# Reading a nanobody interface on a carrier domain from Campylobacter sputorum

The target is a carrier domain-containing protein from the bacterium Campylobacter sputorum; the chain used here may be one domain of it. Carrier domains typically hold their cargo on a flexible arm attached to a conserved serine.

Target sequence: MDKKIADIVINCLDETVQNYTDLTLKADENTIIFGENGALDSLALVALISEIESEISNKFNKDIILASEKAMSMKNSPFLNVKSLSKFIYEEMNESNGN

The binder is a nanobody, a single antibody domain that grips mainly through three loops, CDR1, CDR2 and CDR3. Its residues are numbered sequentially along the chain, not by an antibody scheme.

Starting binder sequence: QVQLVESGGGLVQPGGSLRLSCAASGSTFSGKWHGWYRQAPGKQRELVAHIDNDGRTIYADSVKGRFTISRDNAKNTVYLQMNSLKPEDTAVYYCNEVDDDEFLLIFFRGILYGSWGQGTQVTVSS

The two are predicted to dock like this:
């Protein structure tokens, strides 16, 4: 599960970087996504989030919302890097199925 | 004072096409981001398409391949070409002008930041 989520994030990020930036990079768990030294600006970030939500829906039949007030209010941004975003996605998938 | 005026809405049969226009005045148009949003009765306003000041675009999944956003900086006008229209596309369509900061906040906080037009009704019905 966690590796599948990280792979989805990496694949979506590589596509978003190719489509929305002039950067040449191959993403990994430590790739900085948004913020200082991040690969993406605001438009590209929203595009990435939309693609990830779609992939999660397709592959796991779960509808999660990553662009939320919760995400904005977190002390440590889930959109900092691939690892933090993957962790946030995992938590959101399990909250929708929580007791 | 930024003013946005939408036009081009109307009644169309399923499978038809419409082109919406949004004329802007009172702004430094080319340096701003522009978008189209829609709101069906009883629903939240949702993104349809957005274009940044460099011409990069995003689309809602429900309209990808059918709708195209574009803009003409010389005319201070943004457009939405809508093809293969479906009944679920029925809504009031709103034009939006924002800075990049304001764009992100619309999605994360659900607050209507930036400047907005009065809306134009699109009805897709047989």
């Amino acid at each position: 599960m966690d590796k599948k989520i990280a792979d989805i994030v990496i694949n979506c990020l590589d596509e978003t970087v190719q489509n929305y930036t002039d950067l040449t990079l191959k993403a990994d768990e430590n790739t900085i996504i948004f913020g200082e030294n991040g690969a993406l600006d605001s438009l590209a970030l929203v595009a990435l989030i939309s693609e990830i939500e779609s992939e999660i829906s397709n592959k796991f039949n779960k509808d999660i919302i990553l662009a939320s007030e919760k995400a904005m209010s977190m002390k440590n941004s889930p959109f900092l890097n691939v690892k933090s975003l993957s962790k946030f996605i995992y938590e959101e998938m399990n909250e929708s199925n929580g007791n | 004072q930024v003013q946005l005026v939408e036009s081009g809405g109307g009644l169309v049969q399923p499978g038809g096409s419409l082109r919406l226009s949004c004329a802007a005045s009172g702004s430094t148009f080319s340096g701003k981001w522009h978008g189209w949003y829609r709101q069906a009765p009883g629903k939240q306003r949702e993104l349809v398409a957005h274009i940044d000041n460099d011409g990069r675009t995003i689309y809602a999944d429900s309209v990808k391949g059918r709708f195209t956003i574009s803009r003409d900086n010389a005319k201070n006008t943004v457009y939405l070409q809508m093809n293969s229209l479906k009944p679920e596309d029925t809504a009031v369509y709103y034009c939006n002008e924002v800075d990049d900061d304001e764009f992100l906040l619309i999605f994360f906080r659900g607050i209507l930041y930036g400047s907005w037009g009065q809306g134009t009704q699109v009805t897709v019905s047989s």

The site on the target is largely greasy. Leu43, Val46, Ala47, Ile49, Ala67, Met72 and Phe79 offer nonpolar surface, while Asp41, Ser42 and Glu69 add charge and polarity. In the starting model, CDR2 lies near Tyr20, Asp41 and Leu43, and CDR3 covers much of the rest.

Structures and outcomes alike are computed, not measured, so experiments could disagree with them. Each design below makes one replacement in the best binder so far, called the reference.

## 1. Design F108L

Problem: Phe108 of the binder sits in CDR3. If it isn't too much trouble, could you say whether F108L is likely to hurt the interaction with the target?

Solution: Yes, it is predicted to hurt it, and the reference stays as it was. Phe108 packs against the target's Ile49, Ala67, Ser68, Ala71, Met72 and Phe79, and shares a backbone hydrogen bond with Glu69. Leu108 keeps that bond but packs only on Ala67, Met72 and Phe79. The likely reason is that the smaller, non-aromatic side chain covers less of the greasy surface.

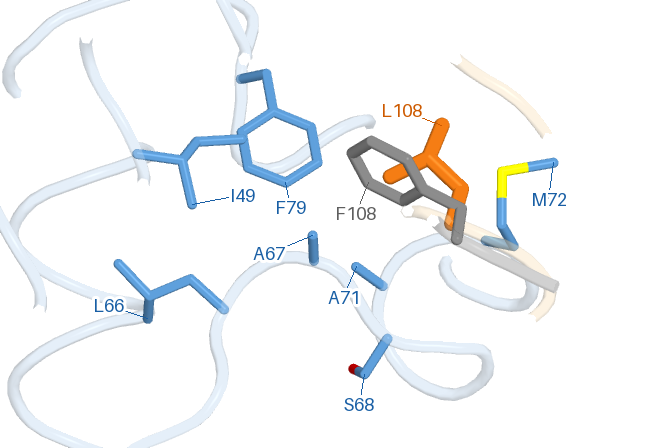
F108L in close-up, with the old side chain gray, the new one orange and the target's residues, including Ile49, Ala67, Met72 and Phe79, in blue. Only one of the repeated predictions is pictured each time, with dashes for its possible hydrogen bonds; some don't hold up in repeat predictions, and the text doesn't count them.

## 2. Design D100E

Problem: Asp100 is also in CDR3, near the target's Ser42. Does D100E reduce how well the binder holds onto the target?

Solution: No, the predicted hold becomes firmer, and D100E becomes the new reference. Asp100 makes only marginal contact with Ser42. Glu100 packs against Ser42 and hydrogen bonds to both its side chain and its backbone. Glutamate has the same charge on a longer side chain, which probably lets it reach. Elsewhere, the binder's Phe107 gains packing on Ile49 and Ala67, and its Arg109 on Glu69.

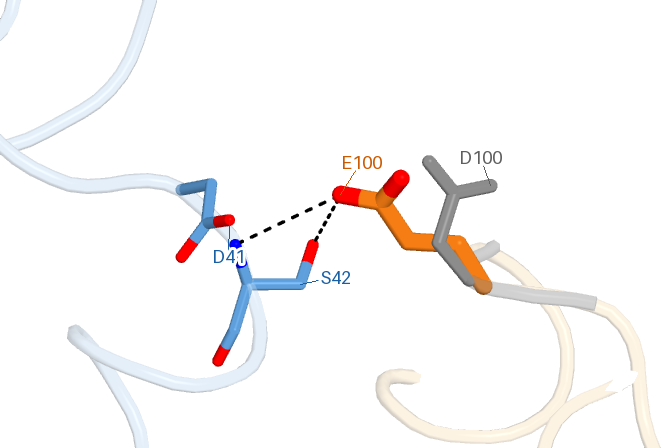
D100E in close-up, with the target's Asp41 and Ser42.

## 3. Design I58P

Problem: Ile58 lies in CDR2. Choose one label for I58P: beneficial, detrimental or neutral.

Solution: Detrimental, by a large predicted margin; the reference is kept. Ile58 packs on the target's Tyr20, Leu43 and Val46. With Pro58 the model gives no placement that can be trusted, so there are no new contacts to compare. Proline is rigid and may not suit this stretch of the loop, though the model cannot confirm that.

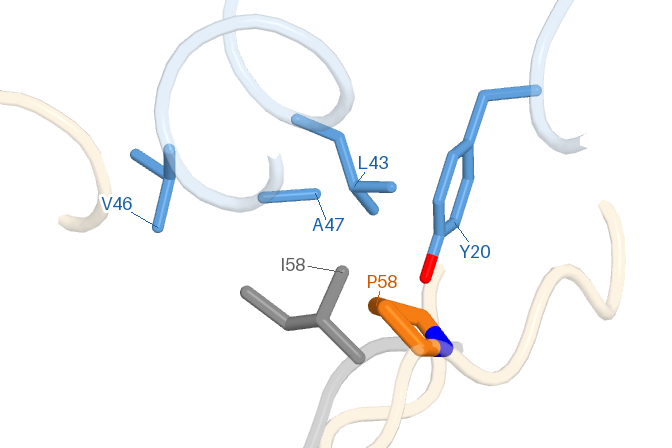
I58P in close-up, with the target's Tyr20, Leu43, Val46 and Ala47.

## 4. Design D52R

Problem: Asp52 is another CDR2 residue, and this replacement reverses its charge. What is D52R likely to do to binding?

Solution: It likely diminishes it, so the reference does not change. Asp52 packs on the target's Leu43. Arg52 keeps that packing and adds a salt bridge with Asp41, as opposite charges should. Yet the model also loses the backbone hydrogen bond from the binder's Thr57 to Tyr20, and both hydrogen bonds from Glu100 to Ser42. Those losses may outweigh the new salt bridge.

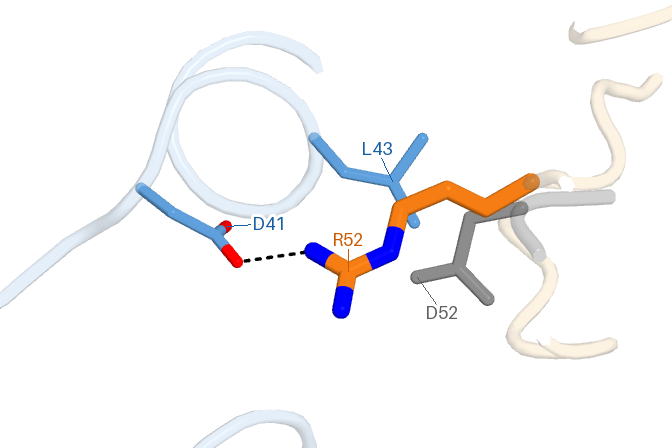
D52R in close-up, with the target's Asp41 and Leu43.

## 5. Design R109S

Problem: Arg109 sits towards the end of CDR3, near the target's Glu69. How does R109S change affinity for the target?

Solution: It probably raises it, and R109S joins D100E in the new reference. The contacts do not explain why. Arg109 packs on Glu69 and Met72 and forms a salt bridge with Glu69, whereas the small, uncharged Ser109 keeps only the packing on Glu69. On contacts alone one might expect the opposite result, a reminder that a visible salt bridge does not guarantee a predicted benefit.

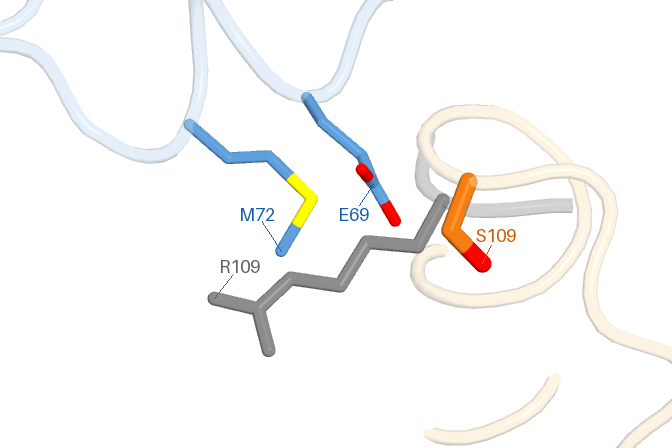
R109S in close-up, with the target's Glu69 and Met72.

## 6. Design F103V

Problem: Phe103 is in the middle of CDR3. Is the F103V variant worth synthesizing if the goal is tighter binding?

Solution: No, it is predicted to bind far worse, and the reference stands. Phe103 packs on the target's Leu43 and Val46. Val103 loses Leu43 and makes only slight contact with Val46. Valine is still greasy, so the shortfall is probably one of size: it is too small to fill the space the phenyl ring occupies.

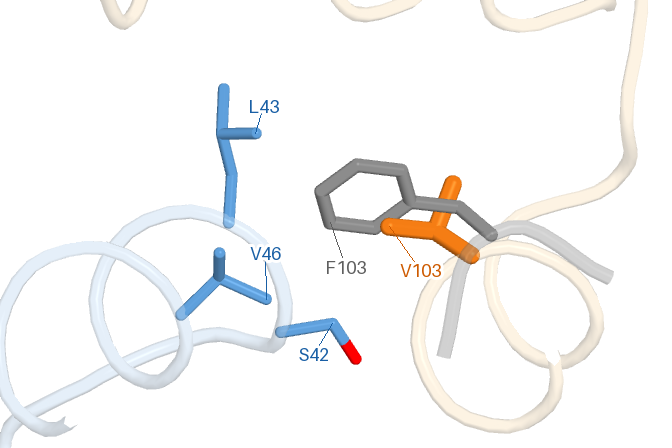
F103V in close-up, with the target's Ser42, Leu43 and Val46.

## 7. Design L104G

Problem: Leu104 follows Phe103 in CDR3. Could you say whether L104G is likely to hurt the interaction with the target?

Solution: Yes, it likely hurts it badly, and the reference is retained. Leu104 packs on the target's Phe34 and Ser42. Gly104, with no side chain to offer, loses Phe34 and has only a faint contact with Ser42. Nearby, Glu100 loses its hydrogen bond and packing on Ser42 and sits close to the like-charged Asp41. The binder's Phe108 does gain packing on Leu45, but this does not rescue the prediction.

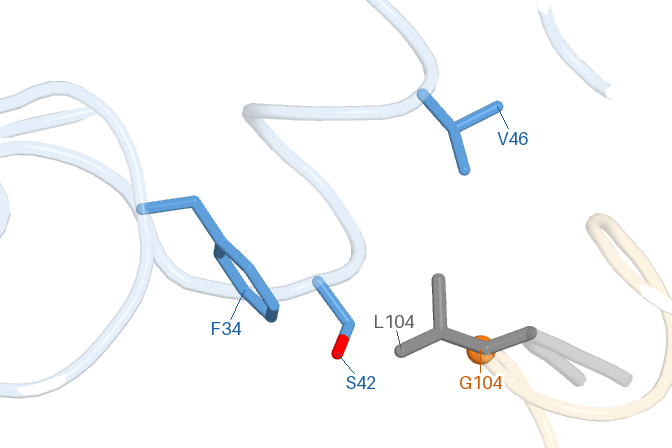
L104G in close-up, with the target's Phe34, Ser42 and Val46.

## 8. Design F103D

Problem: Position 103 comes up again, this time with an acidic side chain. Does F103D reduce how well the binder holds onto the target?

Solution: Yes, the predicted hold is greatly reduced; the reference remains. Phe103's packing on Leu43 and Val46 disappears, and Asp103 finds no steady partner on the target. A charged side chain is a poor match for this greasy patch, which probably contributes. The whole binder also shifts, and Glu100 and Leu104 lose their contacts with Ser42. New contacts form elsewhere, such as the binder's Leu47 packing on Ser50, without making up for it.

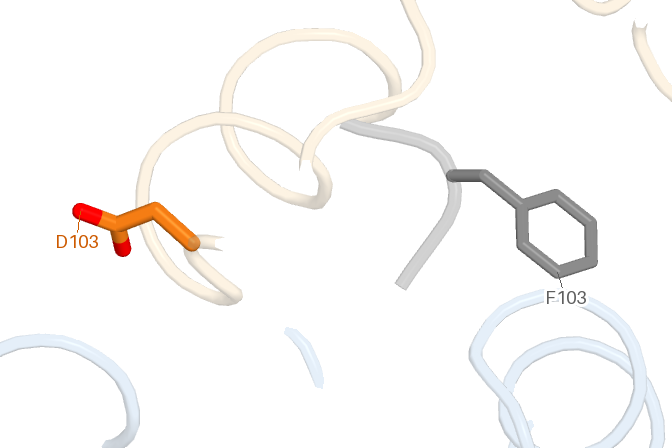
F103D in close-up, with the old binder laid onto the new pose and no target residue close enough to be drawn.

## 9. Design F108T

Problem: Phe108 is now replaced by a small, partly polar residue. Choose one label for F108T: beneficial, detrimental or neutral.

Solution: Detrimental, again by a wide predicted margin, so the reference holds. Thr108 still packs on the target's Ala67, Ser68 and Met72 and keeps the backbone hydrogen bond with Glu69, but it loses Ile49 and Phe79. Glu100 and Leu104 also lose their contacts with Ser42. Threonine is smaller and more polar than phenylalanine, so it probably makes a weaker greasy anchor.

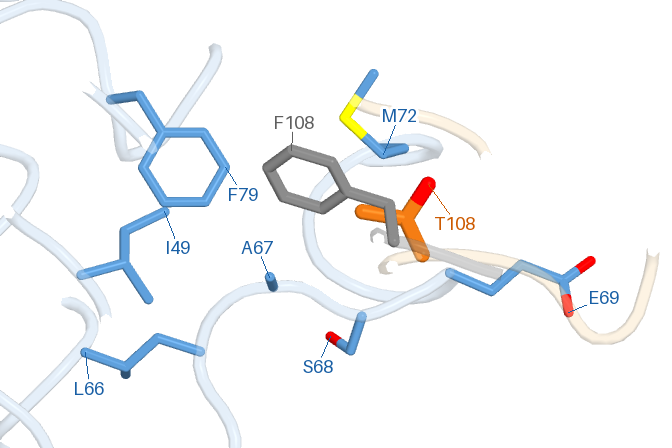
F108T in close-up, with target residues including Ile49, Ala67, Glu69, Met72 and Phe79.

## 10. Design E100N

Problem: Glu100, which came in with an earlier replacement, gives way to a shorter, uncharged side chain. What is E100N likely to do to binding?

Solution: It likely diminishes it severely, and the reference keeps Glu100. Asn100 still hydrogen bonds with the target's Ser42 but no longer packs against it. A new salt bridge between the binder's Lys64 and the target's Glu51 does not compensate. The loss of length, charge or both may matter; this design cannot separate them.

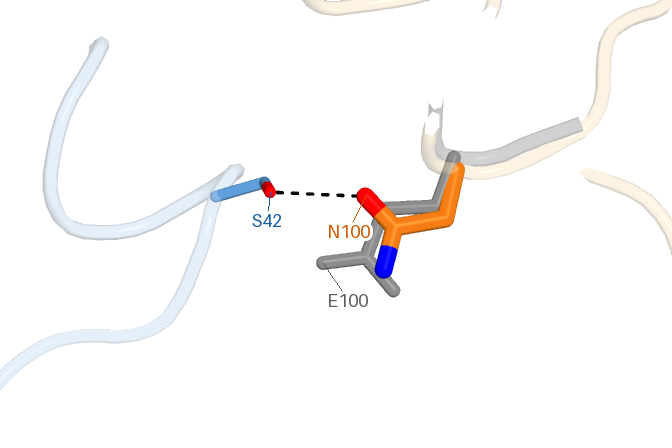
E100N in close-up, with the target's Ser42.

## 11. Design F107G

Problem: Phe107 is a CDR3 aromatic next to Phe108. How does F107G change affinity for the target?

Solution: It probably lowers it sharply, leaving the reference in place. Phe107 packs on the target's Val46, Ile49 and Ala67. With Gly107 the model settles on no reliable placement, so its contacts cannot be read. Glycine removes the entire aromatic side chain, and losing that anchor is the likely cause.

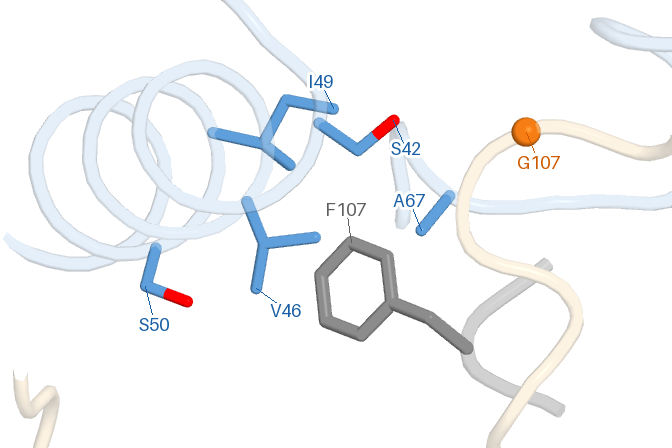
F107G in close-up, with the variant laid onto the earlier design's pose and the target's Ser42, Val46, Ile49, Ser50 and Ala67.

## 12. Design L104W

Problem: Leu104 is now replaced by something much larger. Is the L104W variant worth synthesizing if the goal is tighter binding?

Solution: No, it is predicted to bind far worse, and the reference is unchanged. Trp104 still packs on the target's Ser42 but loses Phe34. Tryptophan is greasy and offers plenty of surface, so its bulk probably fits poorly where leucine sits comfortably.

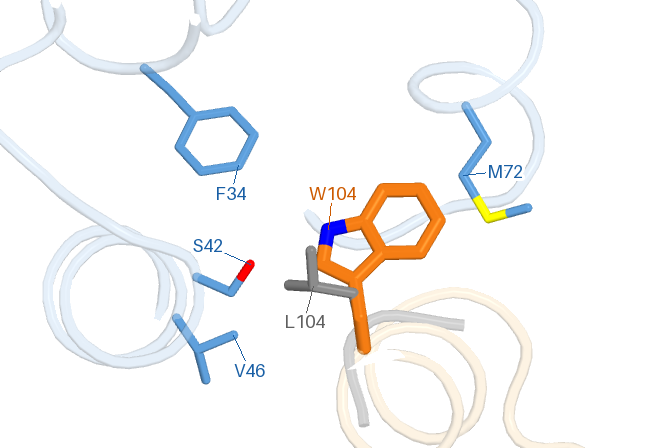
L104W in close-up, with the target's Phe34, Ser42, Val46 and Met72.

## 13. Design F108L, on the current reference

Problem: The first replacement returns, now in a binder that carries Glu100 and Ser109. Is F108L likely to hurt the interaction with the target?

Solution: No, the interaction probably stays about the same, and the reference keeps Phe108. Leu108 packs on the target's Ala67, Met72 and Phe79, but loses Ile49, Ser68 and the backbone hydrogen bond with Glu69. Ser109 also loses its packing on Glu69. These losses do not explain a neutral result. The surroundings seem to matter, but two residues differ from the first test, so neither can be singled out.

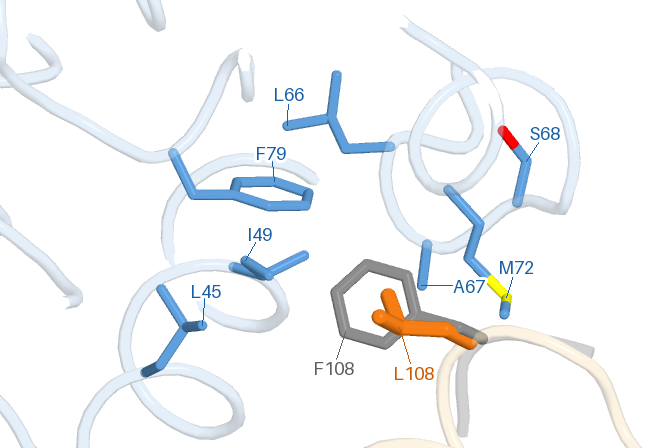
F108L in close-up on the later reference, with target residues including Leu45, Ile49, Ala67, Met72 and Phe79.

## 14. Design D52Y

Problem: Asp52 in CDR2 is replaced by a large aromatic. Does D52Y reduce how well the binder holds onto the target?

Solution: Yes, the hold is predicted to be much weaker, and Asp52 stays in the reference. Asp52 and Tyr52 both pack on the target's Leu43, and no other change in contact stands out. The contacts therefore do not account for so large a drop.

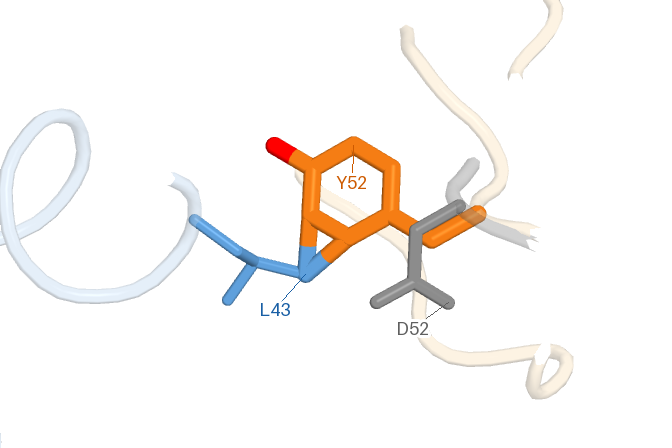
D52Y in close-up, with the target's Leu43.

## 15. Design L104T

Problem: Leu104 is tried with a smaller side chain that carries a hydroxyl group. Choose one label for L104T: beneficial, detrimental or neutral.

Solution: Detrimental, as predicted, and Leu104 remains in the reference. Thr104 gains a hydrogen bond with the target's Ser42 but gives up the packing on both Phe34 and Ser42. The new polar contact probably does not repay the lost greasy one.

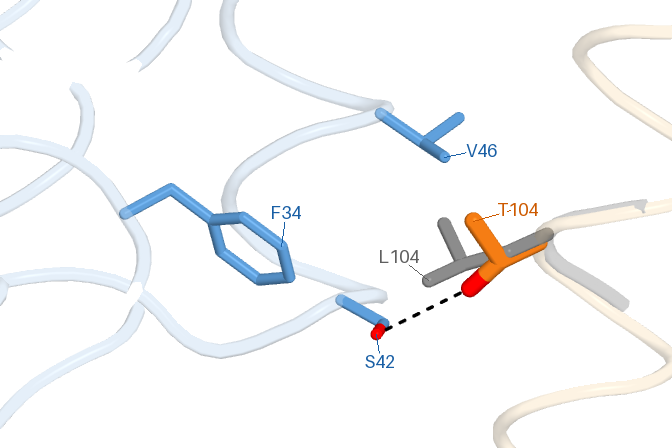
L104T in close-up, with the target's Phe34, Ser42 and Val46.

## 16. Design F107Y

Problem: Phe107 is exchanged for its closest relative, which adds one hydroxyl group to the ring. What is F107Y likely to do to binding?

Solution: It likely enhances it by a large margin, and F107Y enters the reference. The contacts do not show why. Tyr107 keeps its packing on the target's Val46 and Ala67 but loses Ile49, and no new hydrogen bond appears. Glu100 also sits close to the like-charged Asp41. What can be said is that the aromatic ring is preserved.

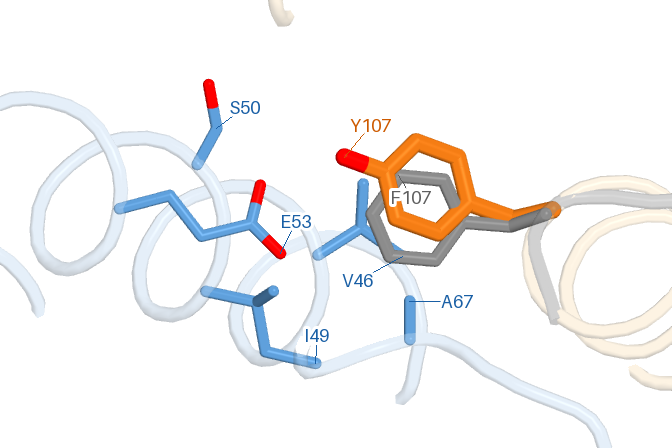
F107Y in close-up, with the target's Val46, Ile49, Ser50, Glu53 and Ala67.

## 17. Design F108W

Problem: Phe108 is replaced by the largest aromatic residue. How does F108W change affinity for the target?

Solution: It probably lowers it greatly, so the reference keeps Phe108. Trp108 still packs on the target's Ile49, Ala67, Met72 and Phe79, losing only Ser68, while the binder's Tyr107 gains packing on Ile49. So little change in contact does not explain the drop, though the extra bulk may be hard to accommodate.

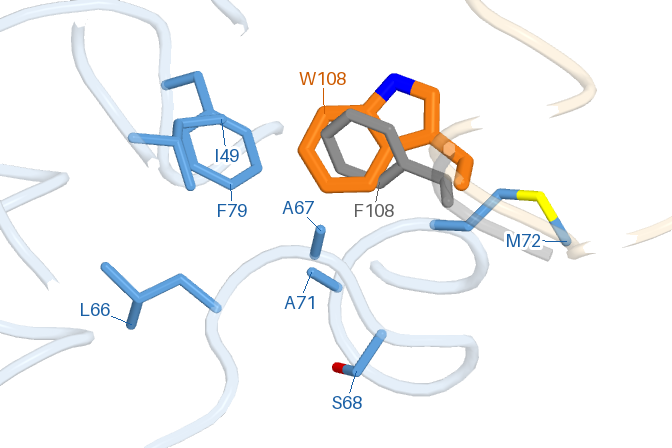
F108W in close-up, with target residues including Ile49, Ala67, Ser68, Met72 and Phe79.

## The final binder

The best design carries D100E, R109S and F107Y together, and is predicted to bind far better than the starting binder.

Final binder sequence: QVQLVESGGGLVQPGGSLRLSCAASGSTFSGKWHGWYRQAPGKQRELVAHIDNDGRTIYADSVKGRFTISRDNAKNTVYLQMNSLKPEDTAVYYCNEVDEDEFLLIYFSGILYGSWGQGTQVTVSS

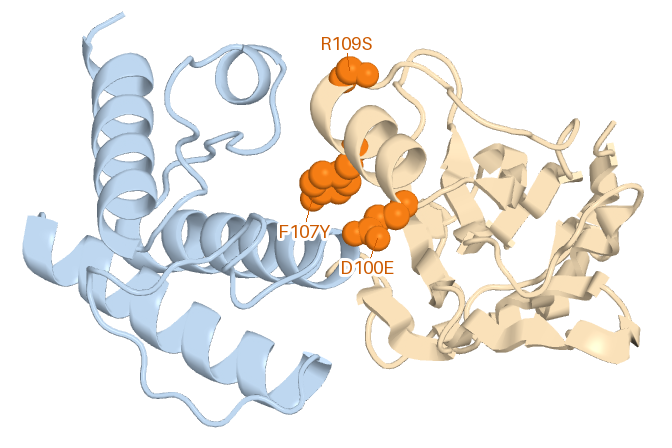
The whole final complex, with the target pale blue, the binder pale orange and the side chains that differ from the start shown as orange spheres.

## What this target wants from a binder

The predictions favor a greasy CDR3 that fits closely, flanked by a few well-placed polar contacts. Position 103 calls for a large nonpolar side chain such as phenylalanine against Leu43 and Val46; valine is too small and aspartate brings charge to a greasy patch. Position 104 favors leucine, since glycine, threonine and tryptophan all lose Phe34 and all score worse in prediction.

Position 107 wants an aromatic ring, with tyrosine clearly preferred over phenylalanine for reasons the contacts leave open. Position 108 is best left as phenylalanine: threonine and tryptophan are much worse, while leucine is worse in one setting and about equal in another.

At position 100, glutamate is favored over both aspartate and asparagine, in keeping with its contacts to Ser42. At position 109, serine is preferred to arginine despite the lost salt bridge with Glu69. In CDR2, aspartate at 52 is favored over arginine and tyrosine, and isoleucine at 58 over proline. Trp33, Arg56 and Thr57 also touch the target in the final model, but no replacement tests them.

The predictions advise against shrinking or charging the greasy anchors, against assuming that a bigger side chain grips better, and against trading established packing for a single new polar contact.